# Shaping a minibinder for a sigma-70 surface

A binding site that mixes greasy and charged side chains poses a double problem. The binder must cover the hydrocarbon closely enough to exclude water, while offering a partner to any charge it buries. The target here, RNA polymerase subunit sigma-70 from Prevotellaceae, presented such a site to an 83-residue helical minibinder. All structures and binding effects described here were computed, and none was measured.

Target sequence: MDIQEFIHGVEGLRSNLLKQARHYLNDADDAEDAVQETLVKLWVVRDRVAEASKMRNMAAVVCRNVSLNMLRDKRQIVSIDGAWEVASHANPEIQLEEREGRQRLQRSVRALTDKQRAMLRMRNVENMQYADIAKIMGTSESSVRGMISKARMALVQLMKGPEL

Starting binder: SDEERREKIFERIYRETREKLKKTKNPPERRRAIIHFLLIAFLFGGPEERKEIVKEIKKSKNPEDKIELRAALRIIEELAKIL

Backbone model:
């Protein structure tokens, strides 16, 4: 499925997804962001979905999970310690290690297959239930659990490197 | 059964990573161990287990561990964005 086919196929979904996101999110900009993120995620898995009705069902599941995650993230405390920012700024060695860690992370994620990355996102970022992931992937829960386990171990090994 | 398997894998990897962190005195190696520990928590732990691990590292009497925790959390937050 190319991008023009995808855009045409999801064109009619946007209004319903926005209504769904507004059900969970009071802020209109948050709801628009949730719809946009939902469409990006559907693009990633577009080749797994042959029928428009299945695309609609998957879009609804993804939109709900995106909206609930956004609602939860608003309540998270991100700052660990205010004095921490001053210390990080004053220590060039820590800043270098952060840059090297980010580079290893980026290489490690690029080494995963698109399928592995999508499954890790669905499970570890979206907190999607295995049953819902199985519906999206068109396979059994048992198969999804195995594929996610392999993807997790692959990322662990890639991040481990020779130093670990 | 699946929950039991997840718990056994997490407990084994968690224990191994925690022991490595206790034995490692070299600052660069401690940094990498903290990143690895948080990666395990992100991949295998639930939200509450992840919070408990952060609290455990914050209790460390080594002041550099708190600095390294902040850096490691930024790396794990980026992982969540780019997956």
């Amino acid at each position: 499925m190319d991008i023009q086919e995808f855009i045409h196929g999801v064109e009619g979904l946007r209004s319903n997804l926005l209504k769904q996101a507004r059900h969970y999110l009071n802020d209109a900009d948050d709801a628009e962001d949730a719809v946009q993120e939902t469409l990006v995620k559907l693009w990633v898995v577009r080749d797994r979905v042959a029928e428009a009705s299945k695309m609609r069902n998957m879009a609804a599941v993804v939109c709900r999970n995106v909206s609930l995650n956004m609602l939860r993230d608003k309540r998270q405390i991100v700052s660990i310690d205010g004095a921490w920012e001053v210390a990080s700024h004053a220590n060039p060695e820590i800043q270098l290690e952060e840059r090297e860690g980010r580079q290893r992370l980026q290489r490690s994620v690029r080494a995963l297959t698109d399928k592995q990355r999508a499954m890790l996102r669905m499970r570890n970022v979206e907190n999607m239930q295995y049953a819902d992931i199985a519906k999206i992937m068109g396979t059994s829960e048992s198969s999804v659990r195995g594929m996610i386990s392999k993807a997790r171990m692959a990322l662990v090994q890639l991040m481990k490197g020779p130093e670990l | 059964s699946d929950e039991e398997r997840r718990e056994k894998i997490f407990e084994r990897i968690y224990r191994e990573t925690r022991e490595k962190l206790k034995k490692t005195k070299n600052p660069p190696e401690r940094r990498r161990a903290i990143i690895h520990f948080l990666l395990i928590a992100f991949l295998f732990g639930g939200p509450e287990e992840r919070k408990e691990i952060v609290k455990e590292i914050k209790k460390s009497k080594n002041p550099e561990d708190k600095i390294e925790l902040r850096a490691a959390l930024r790396i794990i937050e980026e992982l969540a964005k780019i997956l």

The starting binder met the target mainly through its helices 2 and 4. Each mutant was made from the best design so far and compared with it. Below, target residues are labelled as such, and all others belong to the binder.

## Mutant 1: I40L and L69S

I40, in helix 2, rested on target V156, and L69, in helix 4, on target W84. Carrying both swaps, the binder was predicted to attach less firmly.

L40 only grazed the valine, S69 found no lasting partner, and R74 lost its salt bridge to target E98. A small, polar serine was probably a poor substitute for leucine against an indole ring, though either swap could have contributed.

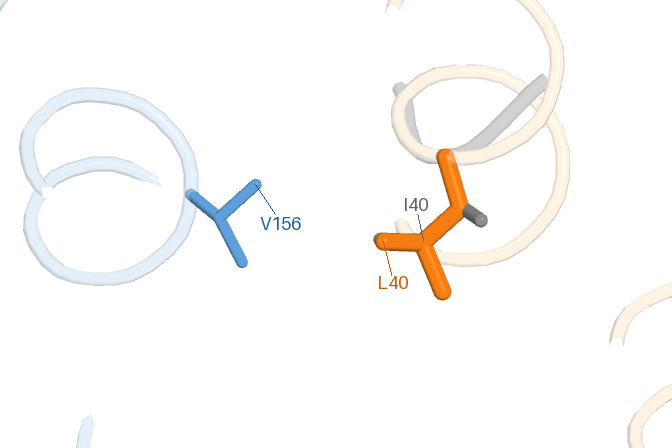
I40L beside target V156, with the old side chain gray, the new one orange and target residues blue. Throughout, dashed lines are the polar contacts of just the one model drawn; the text goes by what most predictions agree on, which may be fewer bonds.

## Mutant 2: K66Y and L83F

K66, in helix 4, lay against target W84. L83, the last residue, nestled among target V109, R117, L120 and R121. Built into the starting design, these swaps greatly loosened predicted binding.

The complex could not be modelled with confidence. Both swaps introduced rigid rings where more adaptable chains had been, but which was responsible remained unclear.

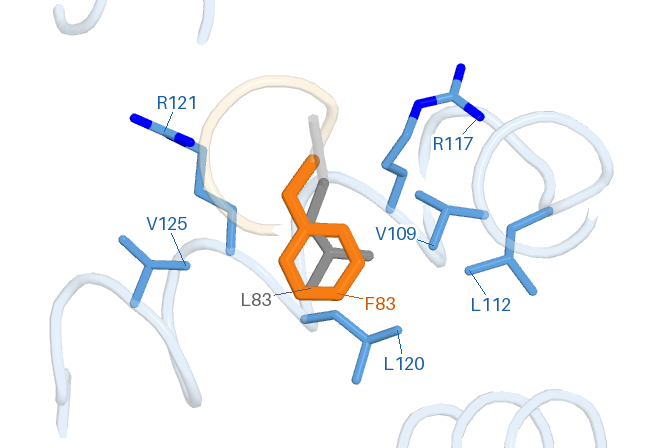
L83F among target V109, R117, L120 and R121.

## Mutant 3: I75W and I82Q

In helix 4, I75 sat over target G101, while I82 touched target L105, Q106 and V109. As a binder, this mutant was predicted to be inferior to the best design so far.

No reliable pose emerged. Glycine lets a neighbouring helix approach closely, so tryptophan may have overfilled the space, while glutamine put a polar amide against a largely greasy patch.

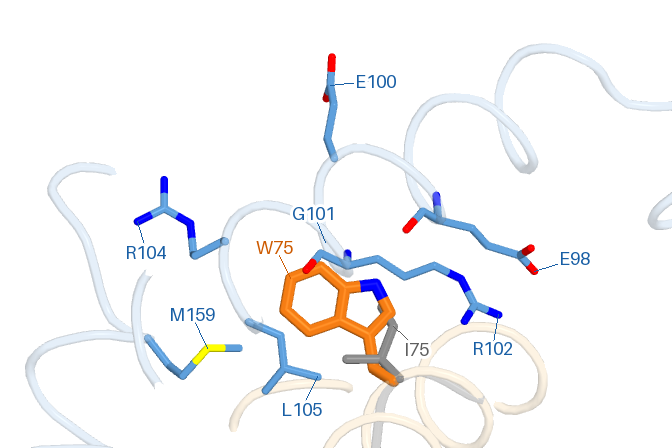
I75W laid onto the earlier design's pose, near target E98, G101, R102 and L105.

## Mutant 4: K20I and R70E

K20, in helix 1, brushed target E163 and L164. R70, in helix 4, leaned on target W84 and E85. The predicted change in binding was negligible.

I20 made no persistent contact. E70 stayed on the tryptophan and hydrogen-bonded to target S88. Since reversing the charge was tolerated, contact with the ring may have mattered more than the positive tip.

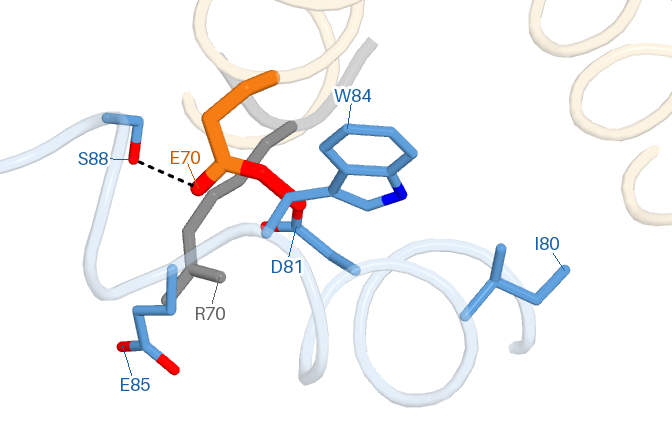
R70E with target W84, E85 and S88.

## Mutant 5: L43Y and E68Y

L43, in helix 2, made backbone hydrogen bonds to target N124 and R152 and pressed against target R152 and L155. E68, in helix 4, hardly reached target I94. The computed consequence for complex formation was a large loss.

The binder's placement became uncertain. L43 was the likelier culprit, because a longer side chain there could push the backbone away from its partners, but the swaps were not tested apart.

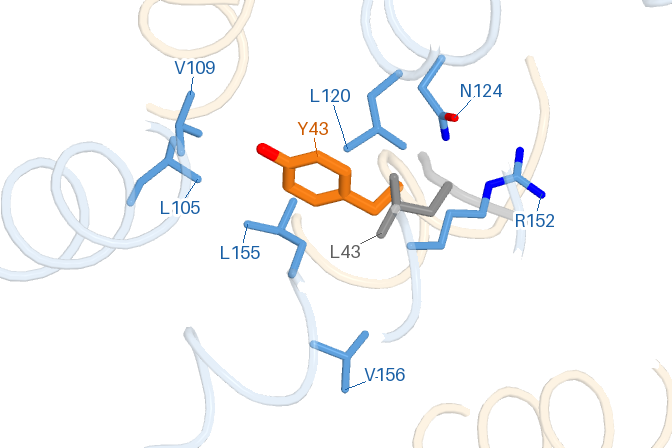
L43Y near target N124, R152 and L155.

## Mutant 6: K20P and H36Y

K20 lay at the fringe, by target E163 and L164, and H36, in helix 2, touched target L164. With these swaps, the binder was expected to bind less tightly.

The pose shifted. Y36 moved onto target V156 and K160, F44 picked up target Q36, E37 and V40, and L43 left target L155. P20 had no stable contact but may have distorted helix 1, since proline cannot donate a helical hydrogen bond. Extra contacts evidently did not guarantee a better fit.

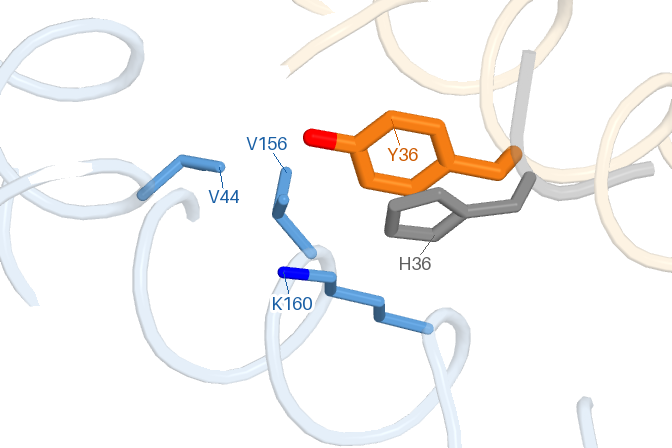
H36Y with target V44, V156 and K160, the old binder laid onto the new pose.

## Mutant 7: I40L and L83I

I40 covered target V156, and L83 occupied the hollow formed by target V109, R117, L120 and R121. Carrying these two isomer swaps, the binder was predicted to hold on less firmly.

No dependable pose was found. Leucine and isoleucine differ only in where they branch, so shape apparently mattered at one or both positions. I40L had also been present in mutant 1, which kept the blame from resting on L83I alone.

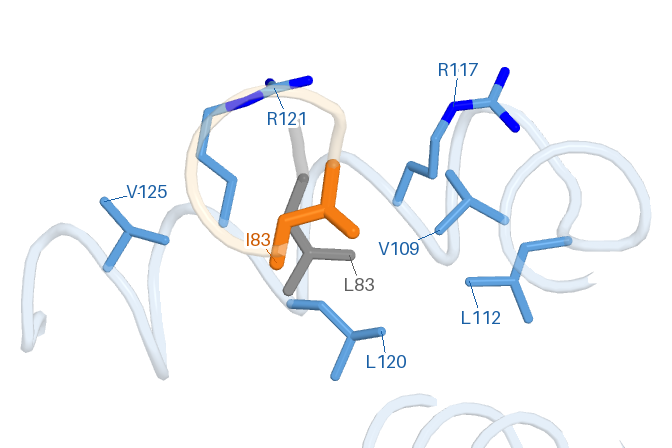
L83I with target V109, R117, L120 and R121.

## Mutant 8: R70M and L83Y

R70 lay across target W84 and E85, and L83 filled its hollow beside target V109 and L120. Introduced together, the swaps sharply weakened modelled binding.

The pose was too uncertain to interpret. Position 70 had already accepted glutamate, whereas every mutant lacking L83 had fared worse, so suspicion fell mainly on the tyrosine and its hydroxyl.

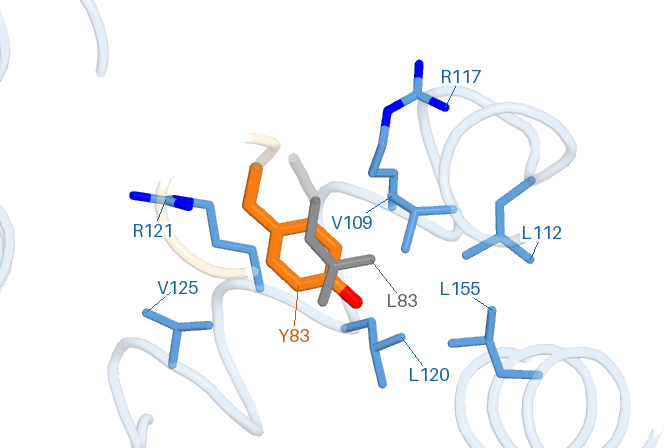
L83Y with target V109, L112, L120 and R121.

## Mutant 9: F42N and F44V

In helix 2, F42 contacted target N124 and hydrogen-bonded to it through the backbone, while F44 lay on target R152. For predicted binding, the mutant ranked below the best design so far.

N42 kept the backbone bond but lost the packing, and V44 scarcely reached the arginine. The two rings had probably supplied useful surface that smaller side chains could not replace.

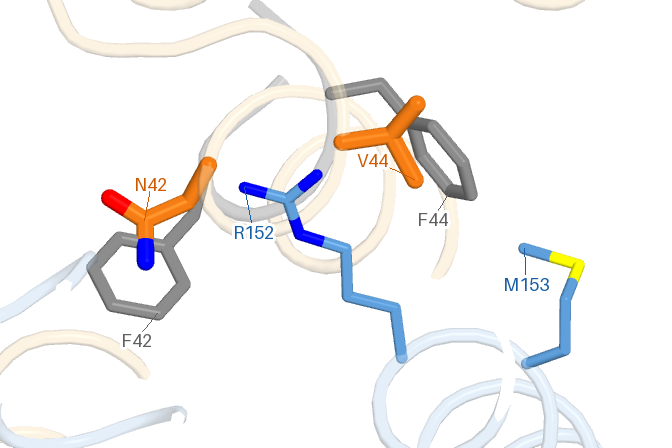
F42N and F44V with target R152 and M153, the old binder laid onto the new pose.

## Mutant 10: R70F and L79V

R70 touched target W84 and E85. L79, further along helix 4, spanned target L105 and L155. The computed change in binding was a steep decrease.

No trustworthy arrangement resulted. Valine is shorter and less suited to helices than leucine, so it may have left a gap between the target leucines. A cost from phenylalanine at position 70 could not be excluded.

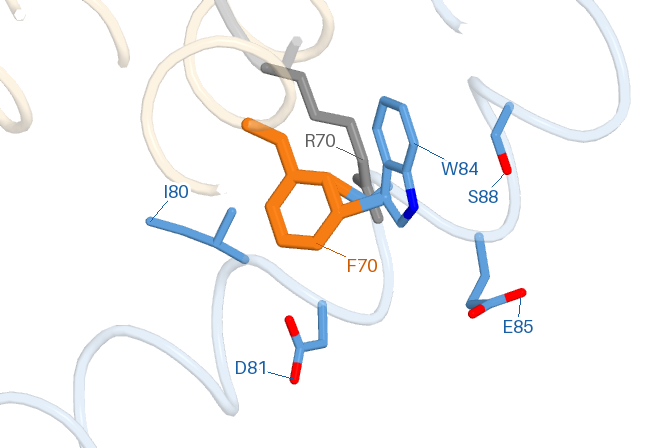
R70F near target I80, W84 and E85.

## Mutant 11: R70H and K81Q

R70 rested on target W84 and E85, while K81, also in helix 4, skimmed target R121. The swaps made essentially no difference to predicted complex formation.

H70 touched target I80, D81 and W84 and hydrogen-bonded to the aspartate. Q81 had no regular partner, and L73 lost contact with target I80. Like glutamate, histidine seemed able to replace arginine by keeping the ring contact and finding a polar neighbour.

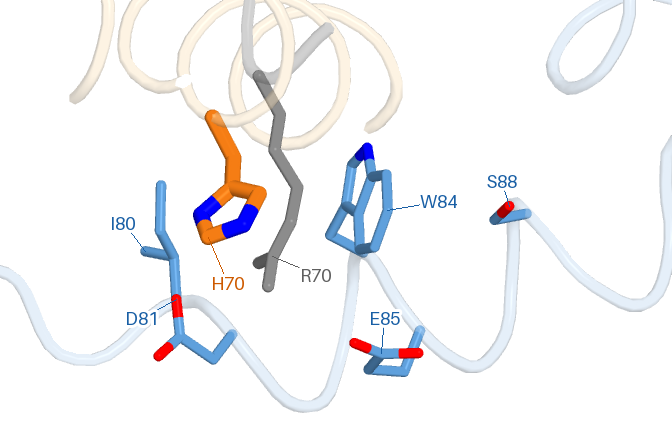
R70H with target I80, D81 and W84.

## Mutant 12: R6E and F44W

R6, in helix 1, had no consistent target contact, and F44 lay on target R152. With these swaps, the binder was expected to bind more tightly, and it became the best design so far.

E6 formed salt bridges with target R145 and R152 and a hydrogen bond with target Y130. W44 spread across target R152, M153 and V156. Elsewhere, D2 gained a hydrogen bond to target S142, while I40 left target V156, L73 left target I80, and A80 lost its backbone bond to target R121. Matching an acid to a basic patch and enlarging the ring were both plausible benefits.

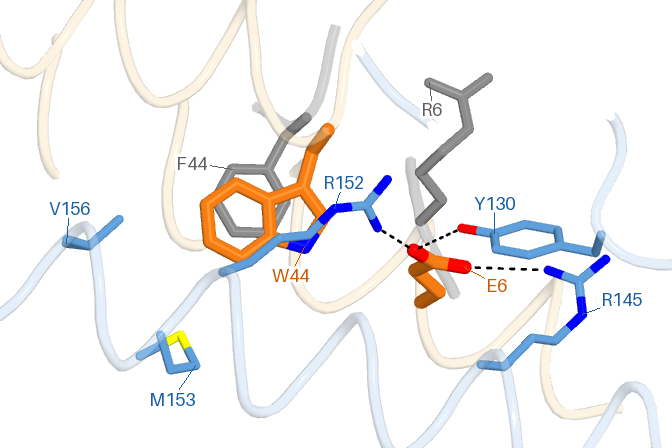
R6E and F44W with target Y130, R145, R152, M153 and V156.

## Mutant 13: E6N and A80L

E6 engaged target Y130, R145 and R152, and A80, late in helix 4, just reached target V125. Carrying these swaps, the binder was predicted to attach less firmly than mutant 12.

L80 made fuller contact with the valine, but N6 merely brushed target S149, and D2 lost its bond to target S142. The short, neutral amide could not form salt bridges, which probably outweighed any added packing.

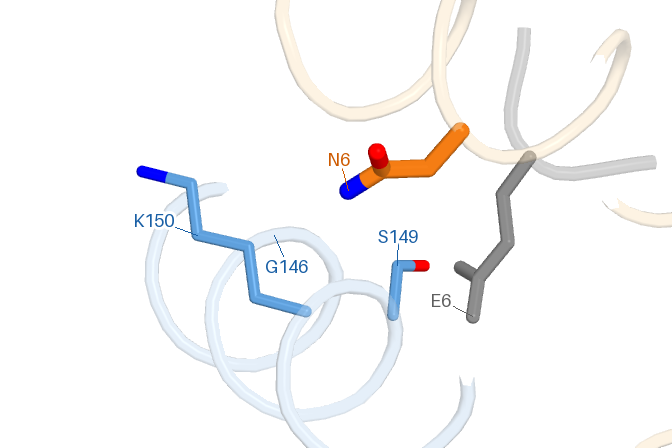
E6N near target G146, S149 and K150, the old binder laid onto the new pose.

## Mutant 14: W44Y and I76M

W44 covered target R152, M153 and V156, whereas I76, in helix 4, had no sustained target contact. Placed in the best design so far, the swaps roughly preserved predicted binding.

Y44 retained only the arginine, and M76 remained unengaged. D2 took over a salt bridge to target R145 from E3. A smaller ring apparently sufficed, hinting that mutant 12 owed more to E6 than to W44.

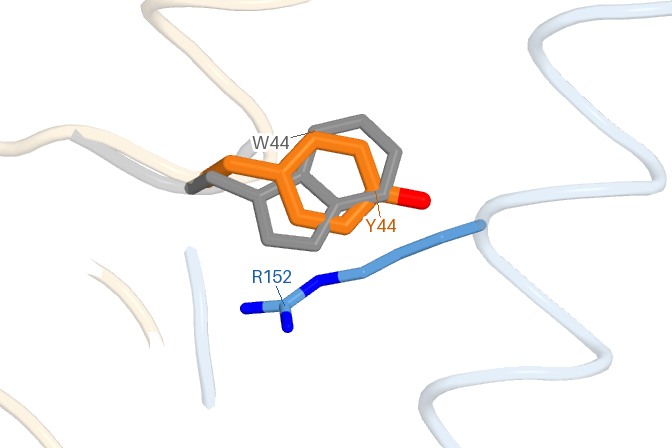
W44Y against target R152, the old binder laid onto the new pose.

## Mutant 15: L39F and E78A

L39, in helix 2, touched target V156 and M159. E78, in helix 4, lay against target R102 and L105, with a salt bridge to the arginine and a hydrogen bond to target Q106. In predicted binding, the mutant was far inferior to mutant 12.

F39 added target L155 to its contacts, but A78 lost both polar bonds and most of its packing, and I75 left target G101. Removing the glutamate was the simplest explanation, although the new ring might also have wedged the partners apart.

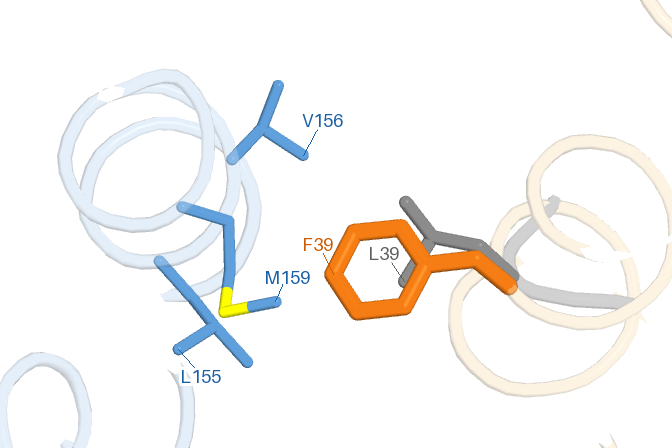
L39F with target L155, V156 and M159, the old binder laid onto the new pose.

## Mutant 16: R32E and I35V

In helix 2, R32 touched target L164, and I35 lightly met target M159. The computed change in binding was close to none.

The pose moved, and E32 formed a salt bridge with target R104 while V35 stayed marginal. I67 and A71 lost their contacts with target I94 and E98, respectively, so gains and losses may have cancelled.

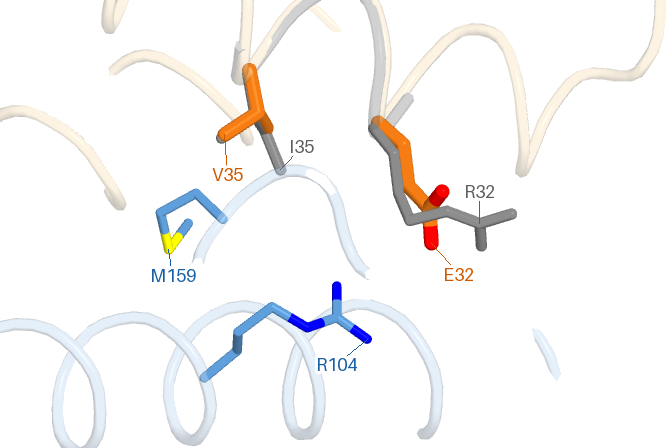
R32E and I35V with target R104 and M159, the old binder laid onto the new pose.

## Mutant 17: R31T and L83F

R31, in helix 2, lay against target E97 and formed a salt bridge with it. L83 contacted target V109, L120, R121 and V125, with backbone bonds to target R117 and R121. The predicted effect on complex formation was a heavy loss.

T31 still touched the glutamate, but R32 now supplied the salt bridge. F83 reached more residues, including target L155, yet lacked the backbone bonds, and L39 left target V156. The ring could therefore enter the hollow, but perhaps only by displacing the chain end. R31T may have shared the cost.

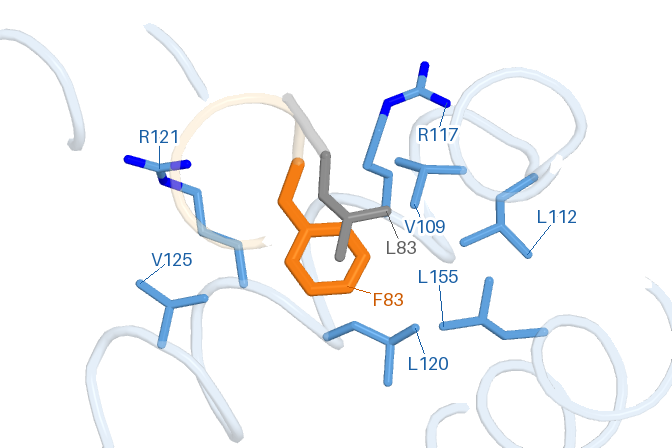
L83F with target V109, R117, L120, R121, V125 and L155, the old binder laid onto the new pose.

## Mutant 18: I40Y and A80P

In the best design so far, I40 had no steady hold on the target, and A80 only grazed target V125. With these swaps, the binder was expected to bind much more tightly, and both were kept.

Y40 restored contact with target V156. P80 settled on target V125 and regained the backbone hydrogen bond to target R121. In helix 1, D2 engaged target Y130, and E3 switched from target R145 to R123. Tyrosine probably bridged a gap, while proline, so near the helix end, may have fixed the tail in a useful shape. Neither was tested alone.

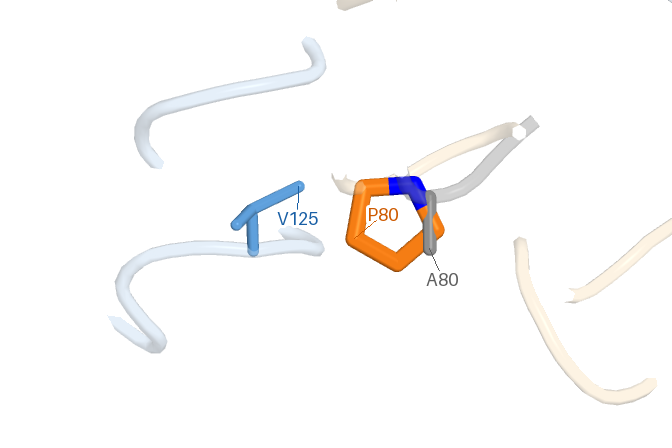
A80P beside target V125, the old binder laid onto the new pose.

## The resulting design

Mutant 18 was the best overall, carrying R6E, I40Y, F44W and A80P. Its interface was modelled with confidence, and its predicted binding was far better than that of the starting binder.

Final binder: SDEEREEKIFERIYRETREKLKKTKNPPERRRAIIHFLLYAFLWGGPEERKEIVKEIKKSKNPEDKIELRAALRIIEELPKIL

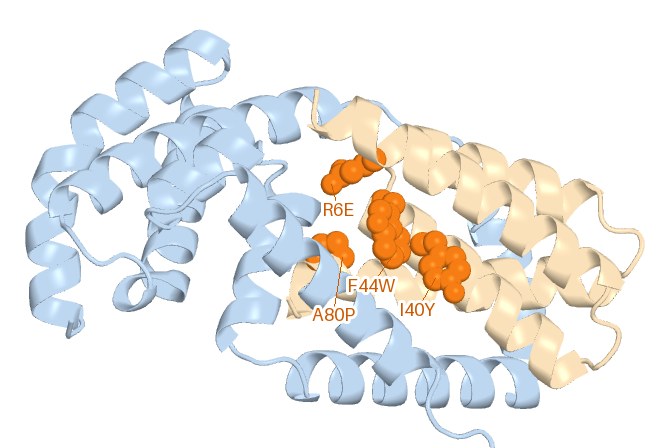
The final complex, with the target pale blue, the binder pale orange and the side chains changed from the start as orange spheres.

## What this target wants from a binder

Although all swaps came in pairs, the predictions favored a consistent pattern. Helix 4 and the tail supplied aliphatic side chains, I75, L79, I82 and L83, to the surface running from target G101 through L105 and V109 to L120, with P80 against target V125. Helix 2 did best with leucines at 39 and 43, backbone bonds to target N124 and R152, and aromatic rings at 40, 42 and 44. Around these, the predictions favored complementary charge: glutamate at 6 for target R123 and R152, glutamate at 78 near target R102, and possibly arginine at 31 for target E97.

Positions 32, 35, 76 and 81 tolerated the swaps tried, and position 70 accepted polar residues that kept contact with target W84. The predictions argued against replacing L83, putting larger rings at 43 or 75, shrinking 69 or 79, removing the acids at 6 or 78, and placing proline within helix 1.